The target is a bacterial nucleotidyltransferase domain-containing protein. Its binding site combines a hydrophobic helical surface, rich in phenylalanine, with neighboring loops and strands that carry polar and charged groups.

Target sequence: MIRLKRLPANIEQKLPELSKKLEAHEKVSSFYIFGSLATGNLRPLSDLDFAILLSKGIPKENFFEIELNLRELIESTLKTEEFDLVVLNSAPPGFSYNVLKTGKLLFCKDREQLINFRERVVKYYLDFRYFRDQFTSAFLEGIGYCGRKDR

Starting 92-residue minibinder: GVDNPLEVLEDIFSDFFKSVMEGDGSAYDNLKADSINLFRQIESKKMKRYILRQFRYFSAEFLDLDNPDDPDNLVVAESFQEIYDELYKIAQ

This is the structural model for those sequences.
Amino acid sequence: MIRLKRLPANIEQKLPELSKKLEAHEKVSSFYIFGSLATGNLRPLSDLDFAILLSKGIPKENFFEIELNLRELIESTLKTEEFDLVVLNSAPPGFSYNVLKTGKLLFCKDREQLINFRERVVKYYLDFRYFRDQFTSAFLEGIGYCGRKDR
Amino acid sequence: GVDNPLEVLEDIFSDFFKSVMEGDGSAYDNLKADSINLFRQIESKKMKRYILRQFRYFSAEFLDLDNPDDPDNLVVAESFQEIYDELYKIAQ
């Protein structure tokens, strides 16, 4: 798993069971394992990063209850609470882009949904690039990047 | 405590972005101070850990994920990482 964080061996061995349970869950459409890019992302609270794409047609007001249900399923399967879970349907586009770029897809039940989701995320990420470039320039100027005193 | 920590965090990032784009040289220091203040007001360890994850997600919007090794991006990333590390200590 070249793109994933190194997982504890006992957790890695349980991933097929977890994936099978999540695939059987009617509300789960796609399941990813992902990791931070080495230098481009903040270090996570835990080394285990999971992402899910919920099935189409689920009202947004149900997302939190479903997320809690899925967290309990993961906790009981892996015997740990030390993991991050993101629901891609409502995640910020930049974070979703990171999952799509660096993550490993374990299953996908609805390829058309996933393709459409990826297209939306990439489009939003590229559109937001305009603002990110302006932000970066302004932020670095504000902290004195070219004249940083801590050098 | 704080009634709605996620909403407060969203406001902190919104104010931060606006301050940076207006050229306010105090924007980074204010982000750090406001975030630390928020985390110290959260009573639940579980809630602190949840909001810490949200901080990570919000900060990702400002990172160049296509050019992660770019020196400019590295400075931005390390600036957020400094705050994140302080918040992580508080969330322990």
């Amino acid at each position: 798993m070249i793109r994933l964080k190194r997982l504890p061996a006992n957790i890695e061995q349980k991933l097929p069971e977890l994936s099978k349970k999540l695939e059987a869950h009617e509300k789960v459409s796609s399941f990813y394992i992902f990791g931070s890019l080495a230098t481009g992302n903040l270090r996570p609270l835990s080394d285990l990063d999971f992402a899910i794409l919920l099935s189409k047609g689920i009202p947004k007001e149900n997302f939190f209850e479903i997320e809690l249900n899925l967290r309990e399923l993961i906790e009981s399967t892996l015997k740990t609470e030390e993991f991050d879970l993101v629901v891609l349907n409502s995640a910020p586009p930049g974070f979703s882009y990171n999952v799509l770029k660096t993550g490993k897809l374990l299953f996908c039940k609805d390829r058309e949904q996933l393709i459409n989701f990826r297209e939306r995320v990439v489009k939003y990420y590229l559109d937001f690039r305009y603002f990110r470039d302006q932000f970066t320039s302004a932020f670095l100027e504000g902290i004195g990047y070219c004249g940083r005193k801590d050098r | 405590g704080v009634d709605n920590p996620l909403e407060v965090l969203e406001d902190i990032f919104s104010d931060f972005f606006k301050s940076v784009m207006e050229g306010d040289g105090s924007a980074y220091d204010n982000l750090k101070a406001d975030s630390i203040n928020l985390f110290r007001q959260i009573e639940s360890k579980k809630m602190k850990r949840y909001i810490l994850r949200q901080f990570r997600y919000f900060s990702a919007e400002f990172l160049d994920l296509d050019n992660p090794d770019d020196p400019d991006n590295l400075v931005v990333a390390e600036s957020f990482q400094e705050i994140y590390d302080e918040l992580y200590k508080i969330a322990q």

All structures and outcomes here are computational predictions, not measurements. Each mutant is built from and compared with the template, the best design up to that point. Mutations are always in the binder.

## Mutant 1: position 63

Our model suggests that phenylalanine in place of Leu63 enhances recognition of the target. Leucine at this loop position offers only a backbone hydrogen bond to target Arg132, whereas phenylalanine rests against target Leu37 and Gly40. The broad ring probably suits the surface left open by glycine. Binder Met21 also gains contact with target Phe131. This mutant becomes the template.

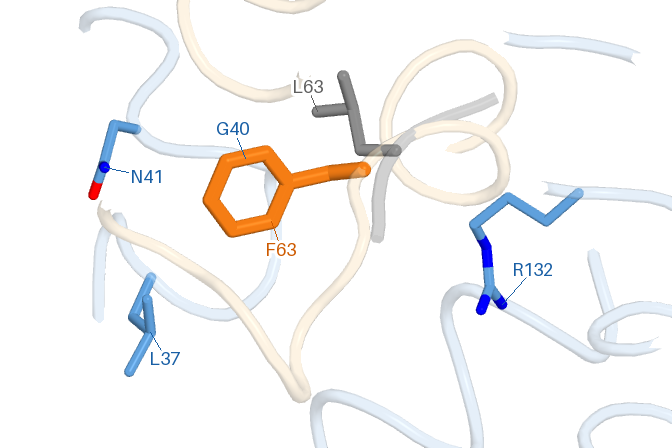
Phenylalanine (orange) in place of Leu63 (gray), with target Leu37, Gly40, Asn41 and Arg132 (blue). These views use one predicted model apiece and draw its polar contacts as dashes; the text counts only contacts that most of the models share.

## Mutant 2: position 54

Histidine in place of Gln54 is predicted to be unfavorable for binding. Neither side chain at this helix 3 position holds a steady contact, so the cause is unclear, although binder Glu61 loses its hydrogen bond to target Tyr124. The template stands.

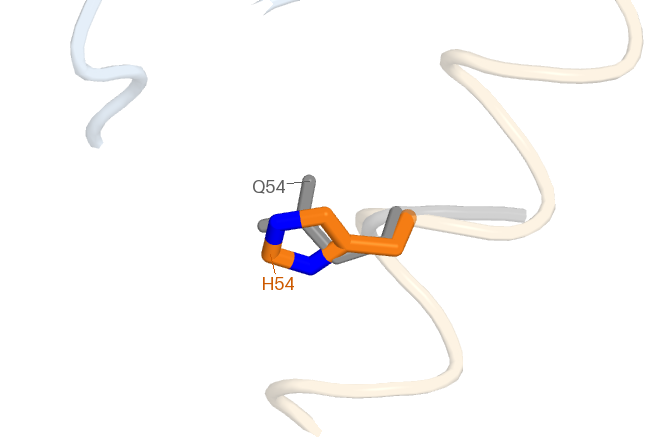
Histidine in place of Gln54, with no target residue near enough to show.

## Mutant 3: position 58

With histidine in place of Phe58, predicted binding persists about unchanged. Both rings lie against target Pro92 from helix 3, suggesting that this contact tolerates a more polar ring. The mutation is not retained.

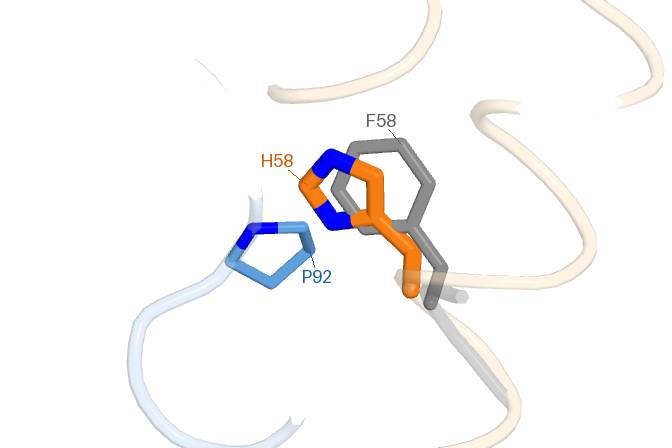
Histidine in place of Phe58, beside target Pro92.

## Mutant 4: positions 50, 61, 62 and 80

After introducing leucine in place of Tyr50, isoleucine in place of Glu61, glutamate in place of Phe62 and tyrosine in place of Phe80, modelled binding is far weaker. No reliable binding arrangement emerges. In the template, Glu61 hydrogen-bonds to target Tyr124 and the Gly94 backbone, which an isoleucine side chain cannot do. Phe62 meets target Phe128 and Phe135, an unpromising setting for a charge. Either change could contribute.

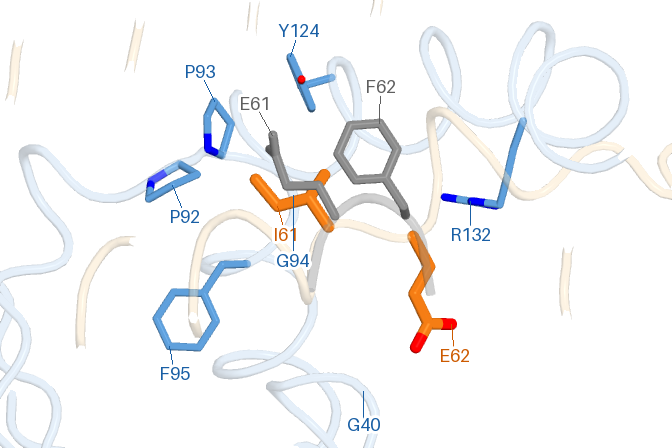
Isoleucine in place of Glu61 and glutamate in place of Phe62, overlaid on the template's pose near target Gly94, Phe95 and Tyr124.

## Mutant 5: positions 20, 56, 66 and 81

If the binder carries tyrosine in place of Val20, asparagine in place of Arg56, tyrosine in place of Asp66 and leucine in place of Gln81, it is expected to be a far looser partner. Its placement on the target is uncertain. The mutations remove the charges that pair Arg56 with target Asp49 and Asp84, and Asp66 with target Arg129. Tyrosine may also crowd the space Val20 occupies against target Phe135, Ala138 and Phe139.

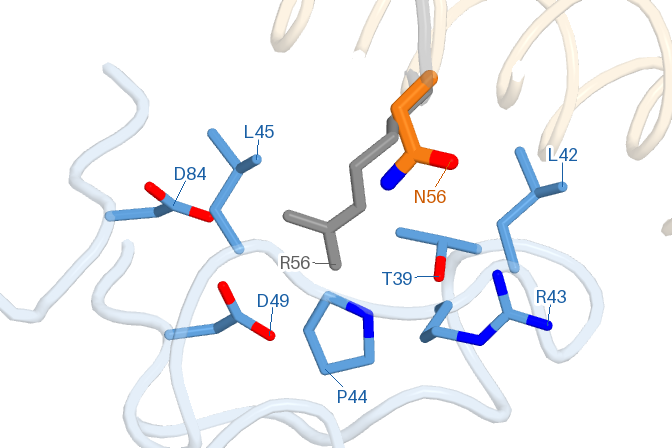
Asparagine in place of Arg56, overlaid on the template's pose near target Leu42, Asp49 and Asp84.

## Mutant 6: positions 17, 39, 60 and 79

Our model suggests that lysine in place of Phe17, leucine in place of Phe39, leucine in place of Ala60 and tyrosine in place of Ser79 together hinder recognition. Lys17 only grazes target Phe135, where phenylalanine engaged both it and Phe128. Position 60 trades target Thr39 for Phe95, position 79 stays on target Phe139, and position 39 remains unengaged. The binder shifts, perhaps to accommodate the bulkier Leu60 and Tyr79.

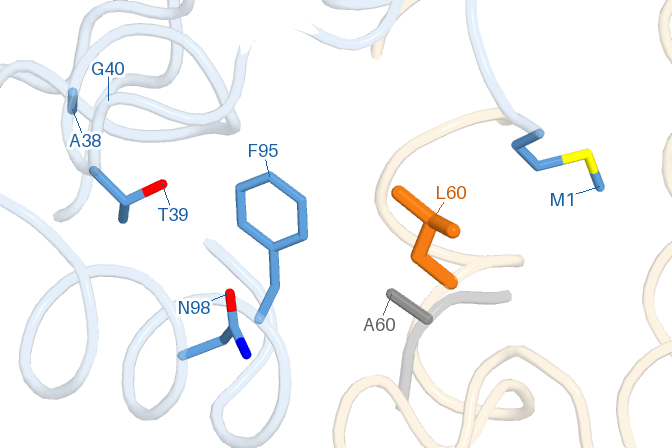
Leucine in place of Ala60, near target Thr39 and Phe95.

## Mutant 7: positions 56, 63, 77 and 85

Combining phenylalanine in place of Arg56, serine in place of Phe63, phenylalanine in place of Ala77 and tryptophan in place of Asp85 is computed to be unfavorable for binding. The binder moves, and none of the new residues holds a steady contact. Likely costs include the Phe63 ring and the salt bridges from Arg56 to target Asp49 and Asp84 and from Asp85 to target Arg43.

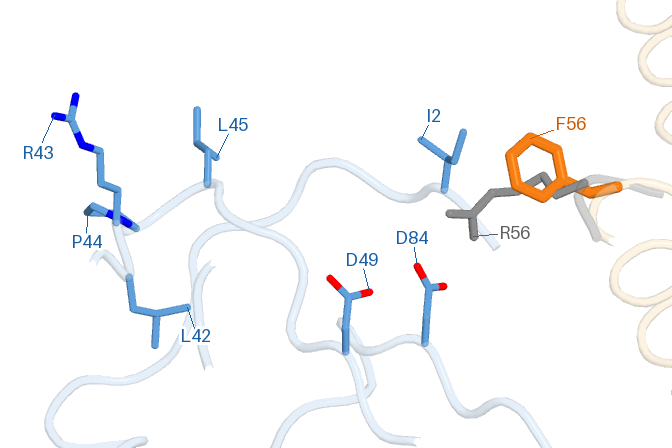
Phenylalanine in place of Arg56, near target Leu42, Asp49 and Asp84.

## Mutant 8: positions 66, 76, 77 and 79

With glutamate in place of Asp66, arginine in place of Val76, glutamate in place of Ala77 and alanine in place of Ser79, predicted binding deteriorates. Glu66 keeps the charge but loses aspartate's bonds to target Tyr125 and Arg129. On helix 4, Arg76 exchanges target Leu140 for Thr136 and brings a charge beside Phe139, which Ala79 still touches. New hydrogen bonding between Glu77 and target Asn41 apparently does not compensate.

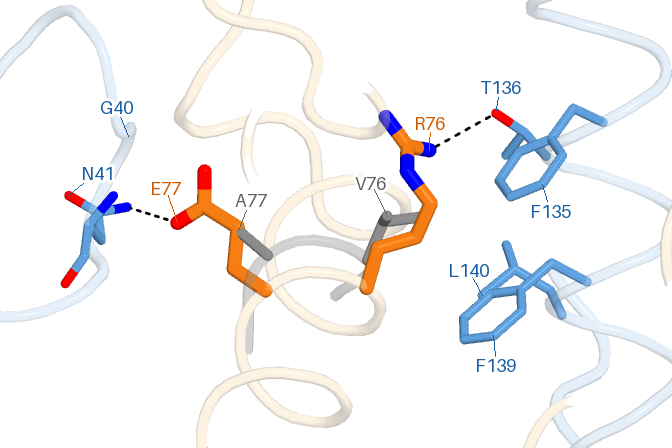
Arginine in place of Val76 and glutamate in place of Ala77, near target Asn41, Thr136, Phe139 and Leu140.

## Mutant 9: position 65

Modelled binding with aspartate in place of Leu65 is weaker. The loop leucine nestles among target Leu37, Tyr97, Asn98, Lys101 and Thr102. Aspartate keeps none of these contacts, and the binder shifts. Despite the nearby lysine, this niche appears to prefer a nonpolar side chain to a short acidic one.

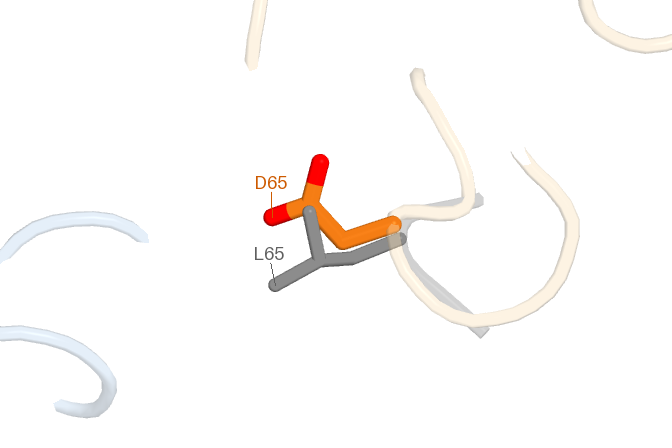
Aspartate in place of Leu65, with the template overlaid on the new pose and no target residue near enough to show.

## Mutant 10: positions 17, 20, 56 and 57

Given leucine in place of Phe17, serine in place of Val20, glutamine in place of Arg56 and leucine in place of Tyr57, the binder is expected to be a looser partner. The leucines preserve most of the old packing, with Leu57 still against target Val86, Pro92 and Phe95. Ser20, however, no longer reaches target Ala138 or Phe139, and neutral Gln56 forfeits the salt bridges. These losses are plausible causes.

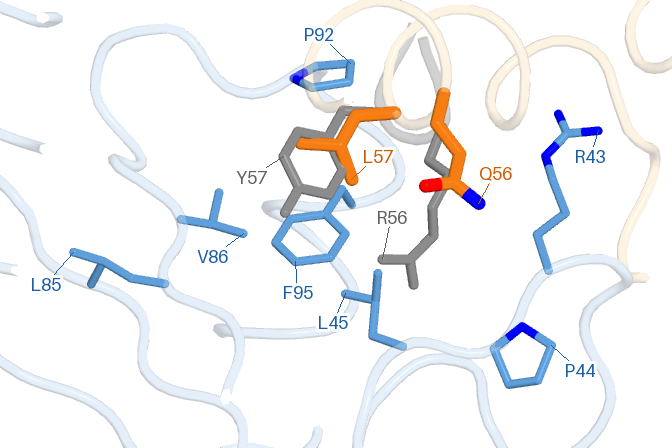
Leucine in place of Tyr57 and glutamine in place of Arg56, near target Arg43, Leu45, Val86, Pro92 and Phe95.

## Mutant 11: positions 16, 20, 72 and 79

Our model suggests that tyrosine in place of Phe16, leucine in place of Val20, glutamate in place of Asp72 and glycine in place of Ser79 together greatly hinder recognition. Positions 16, 20 and 79 all loosen or lose their hold on target Phe139, and glycine may also destabilize helix 4. A new salt bridge from Glu72 to target Arg148 seems insufficient to offset this.

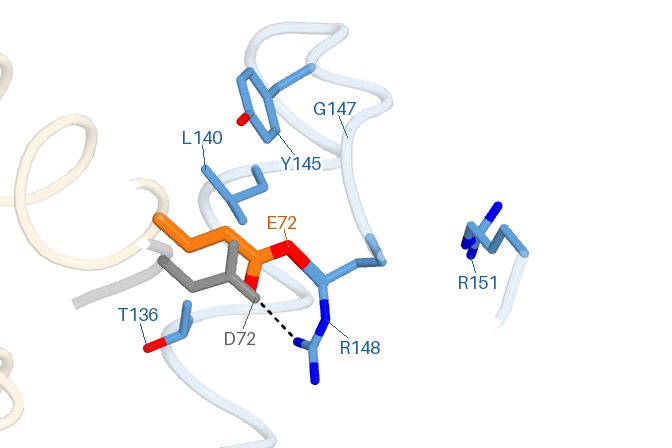
Glutamate in place of Asp72, near target Leu140 and Arg148.

## Mutant 12: positions 16, 52, 63 and 66

The set of tyrosine in place of Phe16, tyrosine in place of Leu52, glutamine in place of Phe63 and glutamate in place of Asp66 is predicted to be highly unfavorable for binding. As the binder shifts, position 16 loses target Phe139, position 52 loses target Leu45, and position 63 leaves target Leu37 and Gly40. Glu66 still pairs with target Arg129, so lost hydrophobic packing is the likelier explanation.

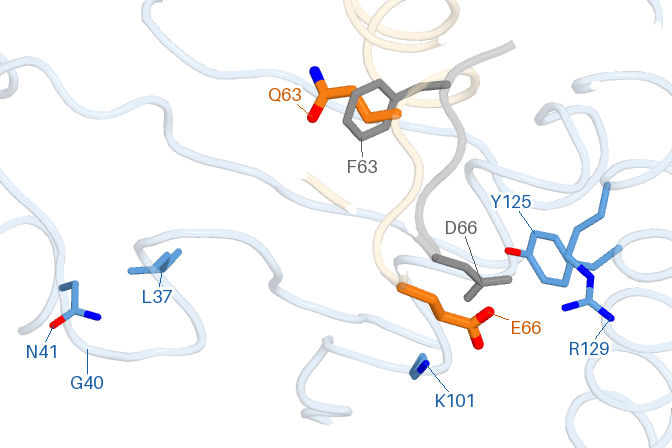
Glutamate in place of Asp66 and glutamine in place of Phe63, near target Leu37, Gly40, Tyr125 and Arg129.

## Mutant 13: positions 17, 46, 54 and 58

With lysine in place of Phe17, aspartate in place of Lys46, histidine in place of Gln54 and histidine in place of Phe58, predicted binding improves. Lys17 lies against target Phe131 instead of Phe128 and Phe135, presumably using its hydrocarbon stem. Previously unengaged positions on helix 3 join in: Asp46 meets target Phe64 and Leu68, and His54 meets target Ser90. His58 stays on target Pro92, while binder Arg53 gains a salt bridge to target Glu67.

His54 alone was unfavorable and His58 alone neutral, so context appears to matter, and no single mutation can be credited. All four enter the new template.

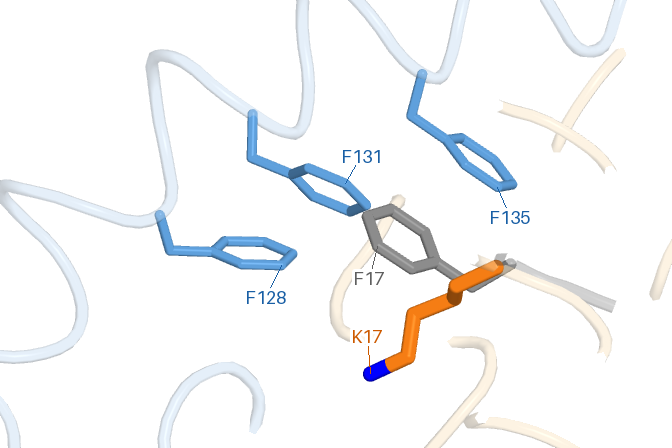
Lysine in place of Phe17, near target Phe128, Phe131 and Phe135.

## Mutant 14: positions 56, 57, 61 and 62

After introducing threonine in place of Arg56, methionine in place of Tyr57, tryptophan in place of Glu61 and tyrosine in place of Phe62, modelled binding is weaker. Met57 keeps the hydrophobic contacts but lacks tyrosine's hydrogen bond to the target Leu85 backbone, and Trp61 gives up the bonds to target Gly94 and Tyr124. Thr56 loses target Thr39 and Asn41, and Tyr62 loses target Phe131. Packing alone seems not to replace the polar contacts.

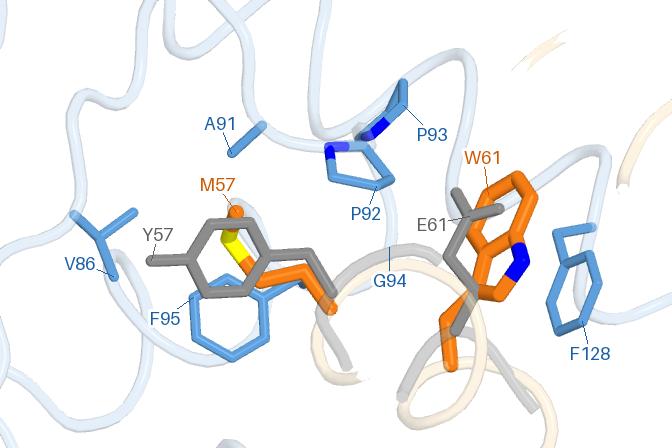
Tryptophan in place of Glu61 and methionine in place of Tyr57, near target Val86, Pro92, Gly94 and Phe128.

## Mutant 15: positions 17, 25, 28 and 61

If the binder carries glutamine in place of Lys17, asparagine in place of Gly25, phenylalanine in place of Tyr28 and leucine in place of Glu61, it is expected to be a far looser partner. Gln17 moves to target Phe135, Asn25 rests on target Gly142, and Phe28 retains target Phe139 and Ile143. Leu61 touches target Gly94 and Tyr124 but lacks glutamate's hydrogen bonds to them, making it a likely, though unisolated, contributor.

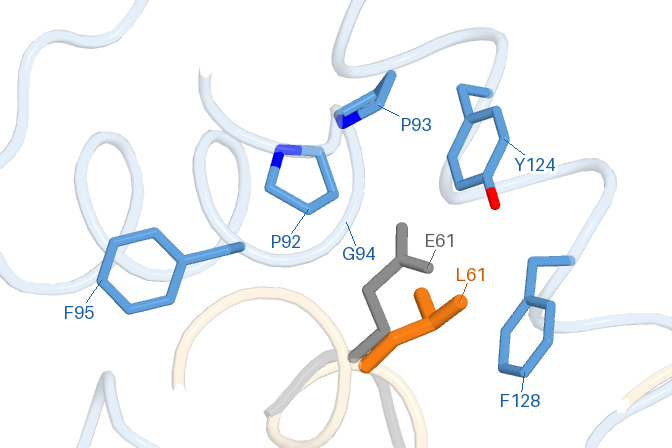
Leucine in place of Glu61, near target Gly94, Tyr124 and Phe128.

## Mutant 16: position 76

Our model suggests that leucine in place of Val76 has little effect on recognition. It keeps target Phe139 but loses Leu140, so the extra bulk on helix 4 brings no evident benefit. Valine is retained.

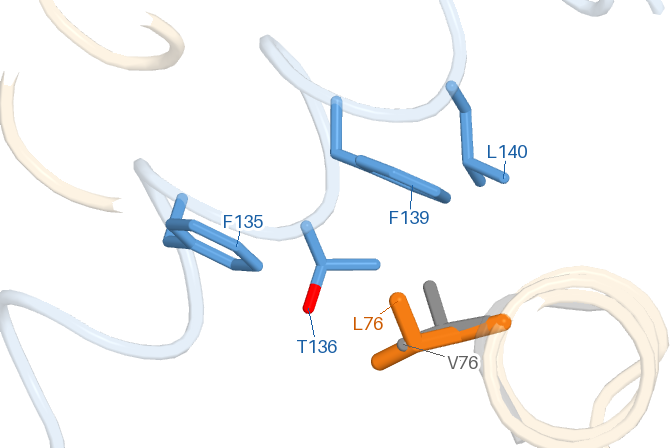
Leucine in place of Val76, near target Phe139 and Leu140.

## Mutant 17: positions 21, 50, 53 and 80

Combining valine in place of Met21, phenylalanine in place of Tyr50, glutamine in place of Arg53 and tyrosine in place of Phe80 is computed to be highly unfavorable for binding. The binder repositions, leaving all four without steady contacts. Valine may be too short to span target Phe131, Gln134 and Phe135 as methionine does. Glutamine cannot form the salt bridge to target Glu67, and position 50 leaves target Phe64 and Glu67.

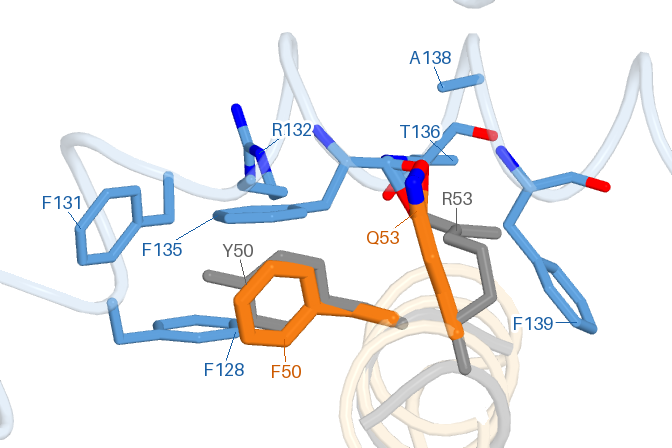
Glutamine in place of Arg53 and phenylalanine in place of Tyr50, with the template overlaid on the new pose near target Phe131, Phe135 and Phe139.

## Mutant 18: positions 46, 63, 78 and 79

With leucine in place of Asp46, leucine in place of Phe63, serine in place of Glu78 and phenylalanine in place of Ser79, predicted binding deteriorates sharply. The pose changes: Leu46 leaves target Phe64 and Leu68, Ser78 loses the salt bridge to target Arg43, and Phe79 stays on target Phe139. Leu63 only brushes the target, consistent with the preference for phenylalanine in mutant 1.

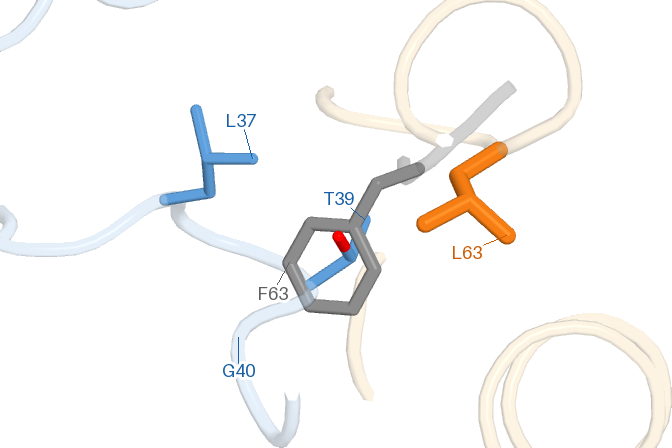
Leucine in place of Phe63, near target Leu37, Thr39 and Gly40.

## Final design and target preferences

Mutant 13 is the best design overall, carrying Lys17, Asp46, His54, His58 and Phe63. Its interface is modelled with confidence, and its predicted binding is far better than that of the starting design.

Final sequence: GVDNPLEVLEDIFSDFKKSVMEGDGSAYDNLKADSINLFRQIESKDMKRYILRHFRYHSAEFFDLDNPDDPDNLVVAESFQEIYDELYKIAQ

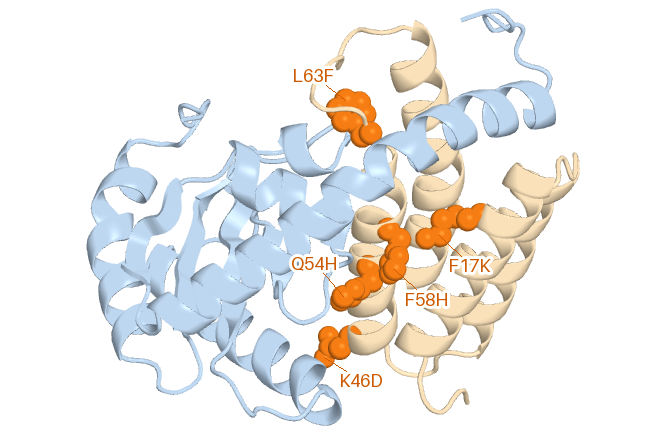
The final complex, with the target pale blue, the binder pale orange and the side chains that differ from the start as orange spheres.

The clearest predicted preferences, drawn from single mutations, lie in the binder's loop: an aromatic ring at position 63 against target Leu37 and Gly40, and leucine over aspartate at position 65 beside target Leu37 and Asn98. Position 58 tolerates either ring tested, and position 76 accepts valine or leucine.

Less directly, the predictions favor covering target Phe131, Phe135 and Phe139 with binder Phe16, Val20, Met21, Tyr28 and Phe62. They favor hydrogen bonds from binder Tyr57 to the target Leu85 backbone and from Glu61 to target Gly94 and Tyr124. Complementary charges complete the interface, with binder Arg53 facing target Glu67, and Glu78 and Asp85 facing target Arg43. Lys17, Asp46, His54 and His58 are supported only as a set.

Although tested only in combinations, the changes to avoid on this evidence are nonpolar replacements for Glu61, uncharged replacements for Arg56, bulky rings at position 79, and anything that uncovers target Phe139.